Profilin from the flatworm Macrostomum lignano, a member of a family of small actin-binding proteins, is the target here, and the site chosen on it poses a mixed chemical problem. Tryptophan, phenylalanine, leucine and methionine side chains offer a greasy surface that wants nonpolar cover. Around and between them lie arginine, aspartate, glutamate and asparagine, along with exposed backbone, all of which want polar or charged partners. A binder must satisfy both without placing charge on grease or grease on charge. Every structure and every ranking below was computed by a model that scores predicted interfaces, and nothing was measured, so whether any of these proteins really binds is unknown.

The target sequence is: MSWDSILHSMLQSDCINRAALAGRDGLIWSATPDFQPTQQEILNLVNYCEGESASPASFTLAGRRYLTLRRLEGCIDGKFSQDVASVALTLNCVVVGAYVAPAETPLTAPPAQHKQSNSLQQCQQQPNRSEKVHQTVMNVRLYLRENGF

The binder, an 88-residue helical miniprotein, started as: RRRKKGSKYSARSVLMQLRRMLRAARKNGSASREMFKLMRRIIKAVKKKNFDKIREVYRKLMKRAKKHKDMYLKVLVQFLREVLRLEQ

In the starting model, two binder helices met the target. On helix 1, Q17 and R20 lay against the target's L91, A24 touched its N147, and K8 paired with its E50. On helix 4, M71, Y72, K74 and V75 covered a nonpolar area including the target's W3, W29 and F149, while Q78 hydrogen-bonded to the backbone of its R24 and N92 and R81 formed a salt bridge with its D25.

The first design combined K74I/E82R on helix 4. K74 had packed on the target's W3 and W29, whereas E82 had no steady contact. Computed binding was essentially unchanged, and the working design stayed as it was. I74 kept W29 but lost W3. R82 hydrogen-bonded to N92 and to the backbone of L91, yet it also sat close to the target's R24, and that like charge may have offset the gain.

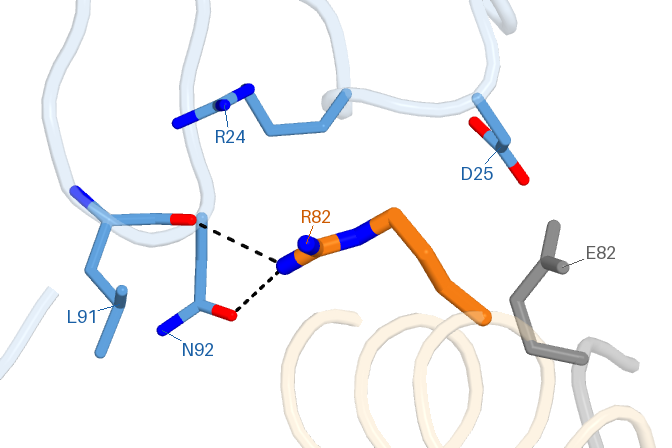
In this close-up of E82R, the old side chain is gray, the new one orange, and the target's R24, D25, L91 and N92 blue. Throughout, dashed lines are the polar contacts of just the one model drawn; the description keeps to bonds found in a majority of the models.

The next design changed one residue, M71P, at the start of helix 4. M71 had packed on the target's M1, S2, W3, I6 and F149, and its backbone had hydrogen-bonded to W3. The substitution ranked better, and P71 was carried forward. Proline touched fewer residues but kept M1, W3, F149 and the backbone hydrogen bond. A compact side chain that is still nonpolar probably suits this greasy pocket.

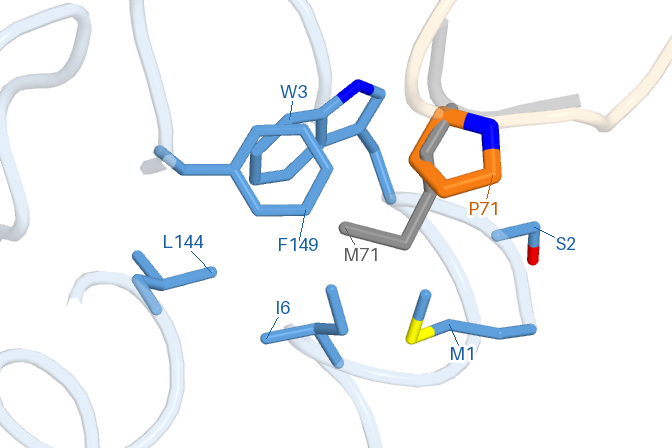
Close-up of M71P with the target's M1, S2, W3, I6, L144 and F149.

R3S/M21F/Y72Q came next. R3, in a loop, had no steady contact, M21 on helix 1 packed on the target's G148, and Y72 packed on its F149 while hydrogen-bonding to the backbone of N147. This design underperformed the working design in silico by a wide margin and was dropped. F21 moved onto N92 and F149, while Q72 kept F149 but lost the hydrogen bond. Glutamine has no aromatic ring to set against F149, which may have contributed, though three changes came together and none can be singled out.

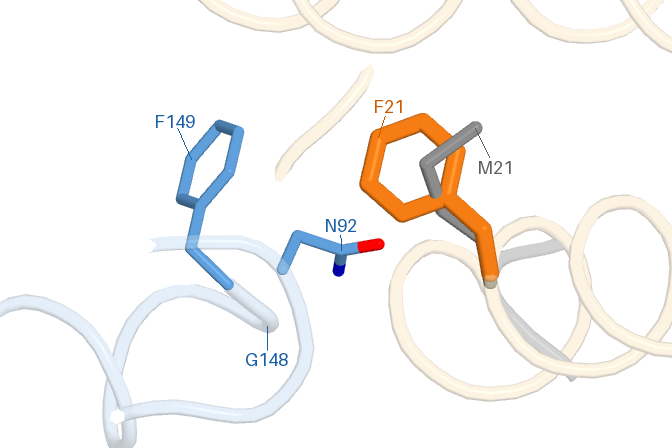
Close-up of M21F, with the old binder laid onto the new pose and the target's N92, G148 and F149 shown.

V83A trimmed a helix 4 side chain that had no steady contact with the target. The change is predicted to destabilize the complex strongly, so V83 was retained. A83 made no contact either, and the interface does not explain the drop. V83 may instead support the binder's own packing, but that is a guess.

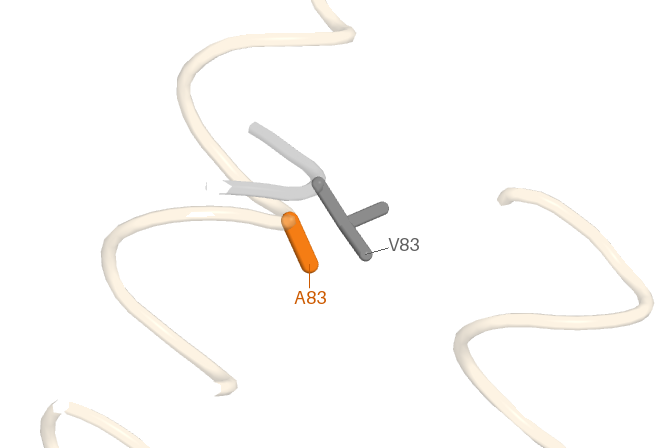
Close-up of V83A, where no target residue is close enough to be drawn.

K74E returned to the lysine that packed on the target's W3 and W29, this time reversing its charge. Computed binding went down sharply, and K74 stayed. E74 hydrogen-bonded to W3 and still packed on W29. Even so, a shorter, acidic side chain offers the two tryptophans less hydrocarbon than lysine does, a likely reason for the loss.

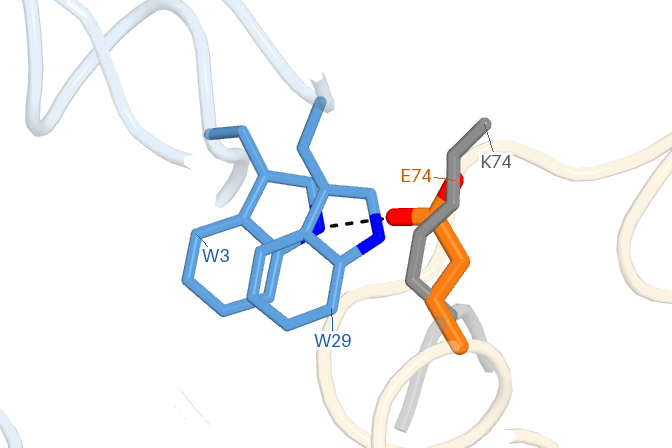
Close-up of K74E with the target's W3 and W29.

D70S/Y72H altered two neighbors where a loop runs into helix 4. D70 had only a marginal contact with the target's M1, and Y72 had its packing on F149 and its hydrogen bond to the backbone of N147. The pair is expected to reduce affinity greatly, and neither change was kept. S70 behaved much as D70 had, while H72 held on to F149 without the hydrogen bond. Histidine is smaller and more polar than tyrosine, perhaps a poorer match for F149, but this pair alone cannot assign the blame.

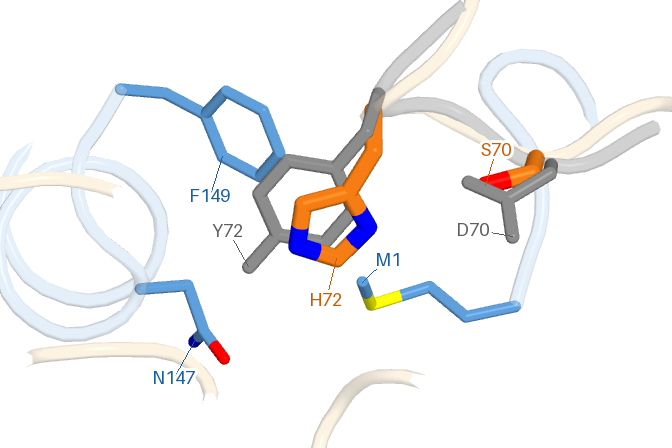
Close-up of Y72H and D70S with the target's M1, N147 and F149.

S30Y put a large aromatic residue in the loop after helix 1, where S30 had hydrogen-bonded to the target's N147. The design ranked far worse than the working design, which kept its serine. Y30 packed on M1 and N147, but the hydrogen bond was gone, and so was M21's contact with G148. The added bulk may have been hard to accommodate there.

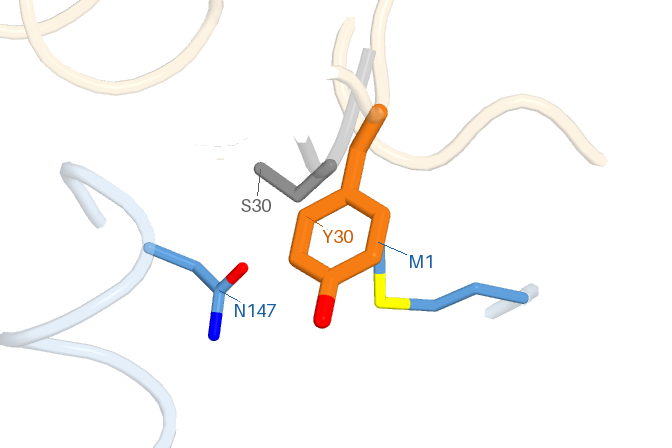
Close-up of S30Y with the target's M1 and N147.

R3I/K74R paired a loop residue that had no steady contact with the lysine over the target's W3 and W29. In silico, the combination fell far behind, and both original residues remained. I3 still touched nothing steadily, and R74 kept W29 but not W3. Y72 also lost its hydrogen bond to the backbone of N147. Arginine preserves the positive charge, so charge at position 74 does not account for the result, and the two substitutions cannot be separated.

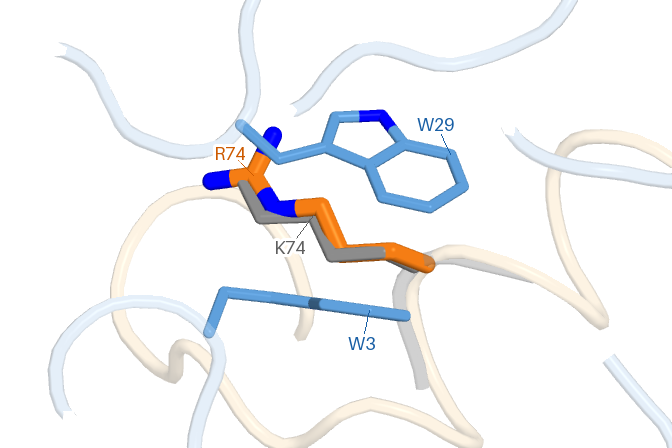
Close-up of K74R with the target's W3 and W29.

Y72H was then tried alone, replacing the tyrosine that packed on the target's F149 and hydrogen-bonded to the backbone of N147. Its ranking was far worse, and Y72 stayed. The model did not settle on a reliable placement, so there are no new contacts to compare. With no other change present, the loss belongs to the histidine, whose smaller, more polar ring is again the likely reason.

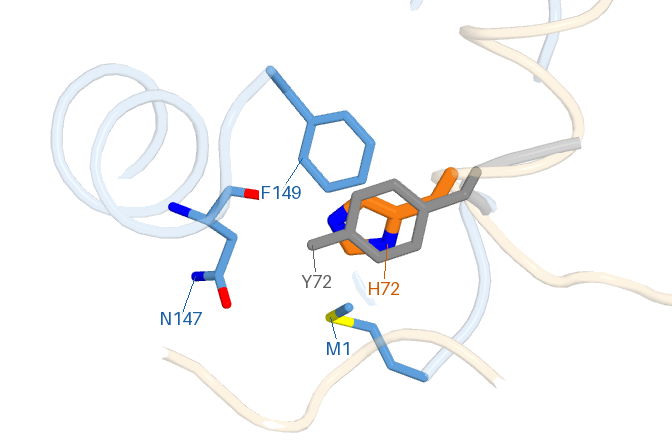
Close-up of Y72H, laid onto the earlier design's pose, with the target's M1, N147 and F149.

Q17R/R20Y changed two helix 1 residues near the target's L91. Q17 packed on that leucine, and R20 only grazed it. Together the substitutions are predicted to stabilize the complex, and both joined the working design. R17 kept L91 and added a hydrogen bond to N92. Y20 packed on L91 and G148 and hydrogen-bonded to the backbone of R145. An aromatic ring probably covers nonpolar L91 better than a charged arginine, although the two contributions were not separated.

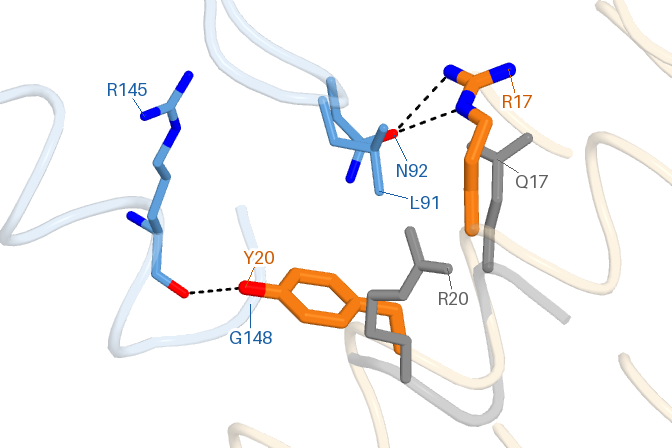
Close-up of Q17R and R20Y with the target's L91, N92, R145 and G148.

K5R/K8Y worked near the start of helix 1, where neither lysine now had a steady contact. The design ranked level with the working design and was not adopted. R5 remained free of the target. Y8 packed on R24 and hydrogen-bonded to the backbone of L91, while S30 lost its hydrogen bond to N147, so gain and loss may have roughly cancelled.

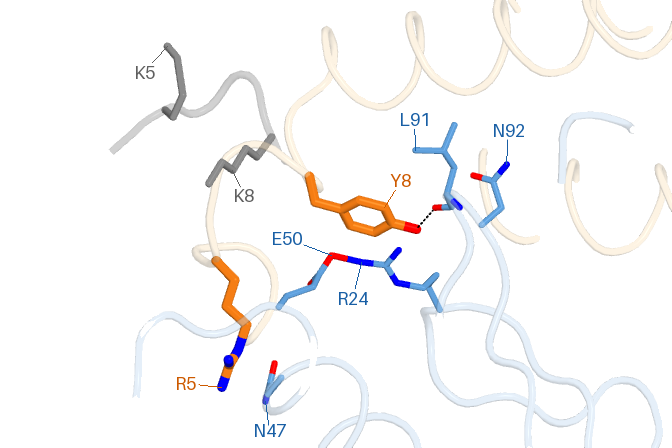
Close-up of K8Y and K5R with the target's R24, N47, E50, L91 and N92.

M21F/F79S changed one residue on each helix. M21 packed on the target's G148 and F149, and F79 on its N92. Computed binding dropped steeply, and both original residues were kept. F21 held only F149, S79 touched nothing steadily, and the whole pose shifted, costing R17 its hydrogen bond to N92. Small, polar serine cannot replace the surface of phenylalanine, a plausible part of the loss, but the phenylalanine at position 21 changed too.

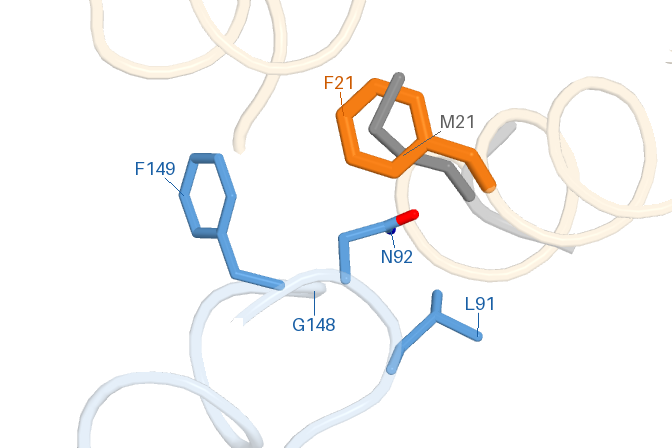
Close-up of M21F, with the old binder laid onto the new pose and the target's L91, N92, G148 and F149 shown.

K5R/A24V joined a residue without steady contacts to the helix 1 alanine that packed on the target's N147. No real change in affinity is expected, and the working design stood. R5 formed a salt bridge with E52, and V24 reached G148 as well as N147. Against that, Y20, S30 and Y72 each lost a hydrogen bond, which may have balanced the gains.

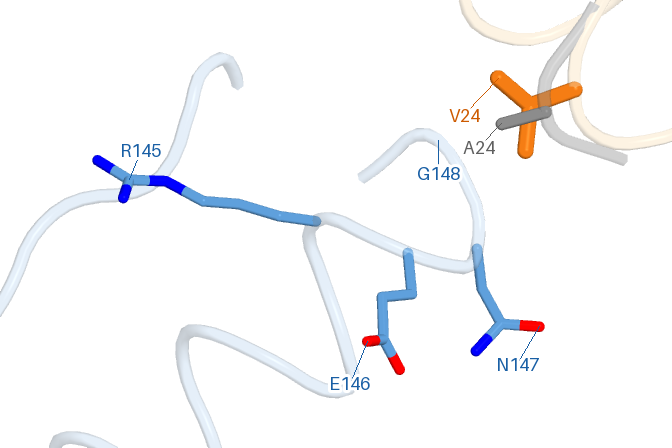
Close-up of A24V with the target's R145, E146, N147 and G148.

K5R/K8Y/A24V brought these helix 1 substitutions together. As before, only A24 had a steady contact, with the target's N147. This design outperformed the working design in silico, and all three changes were carried forward. V24 again packed on N147 and G148, and R81 now also packed on L27. R5 and Y8 made no steady contact, and the same three hydrogen bonds were lost. Valine's larger nonpolar surface may help, but the contacts do not fully explain why the trio did better than either pair.

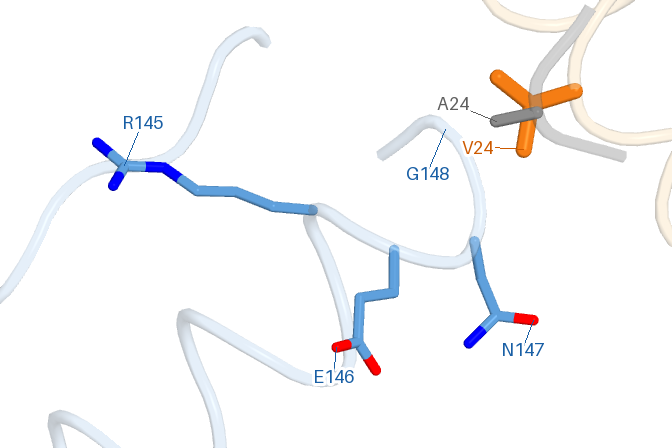
Close-up of A24V, made together with K5R and K8Y, with the target's R145, E146, N147 and G148.

Y20K/M21K/V75A reached into the nonpolar contacts of both helices. Y20 packed on the target's L91 and G148, M21 on G148 and F149, and V75 on W29, N92 and F149. The triple substitution ranked far worse and was set aside. No dependable pose emerged, so its contacts cannot be read. Two lysines would bring charge to a largely nonpolar area while alanine removed hydrocarbon, a likely but unseparated set of causes.

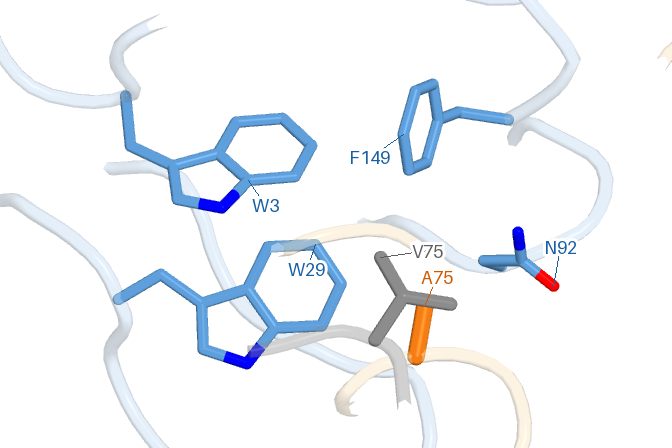
Close-up of V75A with the target's W3, W29, N92 and F149.

K4S replaced a loop lysine that had no steady contact with the target. It is predicted to weaken binding severely, and K4 stayed. S4 touched nothing either, but elsewhere Y20 lost L91, K69 lost S2 and R81 lost L27. Why a residue away from the interface should have this effect is not clear from the contacts.

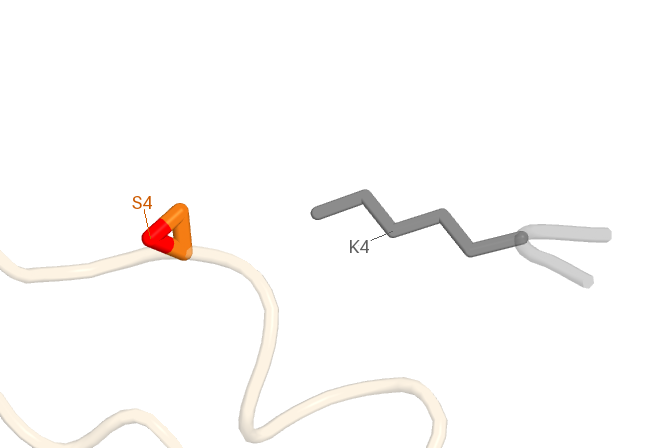
Close-up of K4S, with the old binder laid onto the new pose and no target residue close enough to be drawn.

K74P tested another nonpolar residue where lysine packed on the target's W3 and W29. It ranked about equal to the working design, which kept K74. P74 still packed on both tryptophans, and Y8 regained its contacts with R24 and the backbone of L91, while K69 lost S2. Proline's nonpolar ring probably covers the tryptophans about as well as lysine's chain.

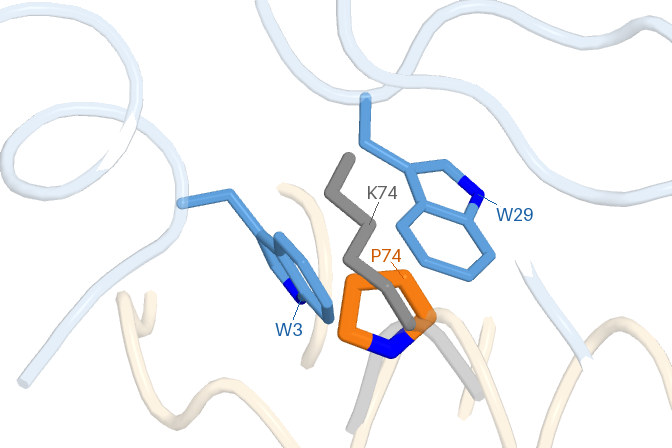
Close-up of K74P with the target's W3 and W29.

The best design overall was therefore the one carrying K5R/K8Y/Q17R/R20Y/A24V/M71P, and it ranked far better than the start: RRRKRGSYYSARSVLMRLRYMLRVARKNGSASREMFKLMRRIIKAVKKKNFDKIREVYRKLMKRAKKHKDPYLKVLVQFLREVLRLEQ

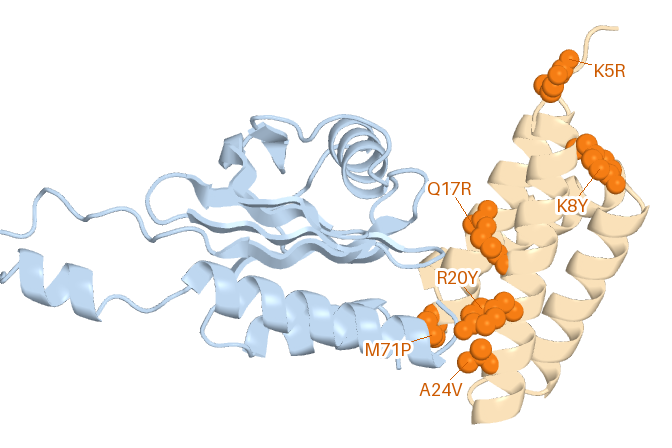
The whole final complex, with the target pale blue, the binder pale orange, and the side chains that differ from the start shown as orange spheres.

What this target wants, according to the predictions, is nonpolar cover with polar groups at its edges. On helix 4, they favor compact, nonpolar P71 against the target's M1, W3 and F149, and tyrosine at 72, where histidine alone was costly. Position 74 should offer hydrocarbon to W3 and W29: lysine and proline ranked alike, isoleucine was tolerated alongside E82R, and glutamate should be avoided. Arginine there fared badly, but only together with R3I. V75 and F79 are best left nonpolar, though their replacements were tested only in combinations. Q78 and R81, which answer the backbone of R24 and N92 and the charge of D25, were never varied.

On helix 1, the predictions favor R17 with Y20 beside L91, and V24 near N147 and G148, each supported only as part of a group. M21 seems worth keeping, since phenylalanine and lysine appeared only in designs that fell far behind, always with other changes. S30 should stay small. K4 and V83 also deserve caution: changing either was costly, although neither touches the target.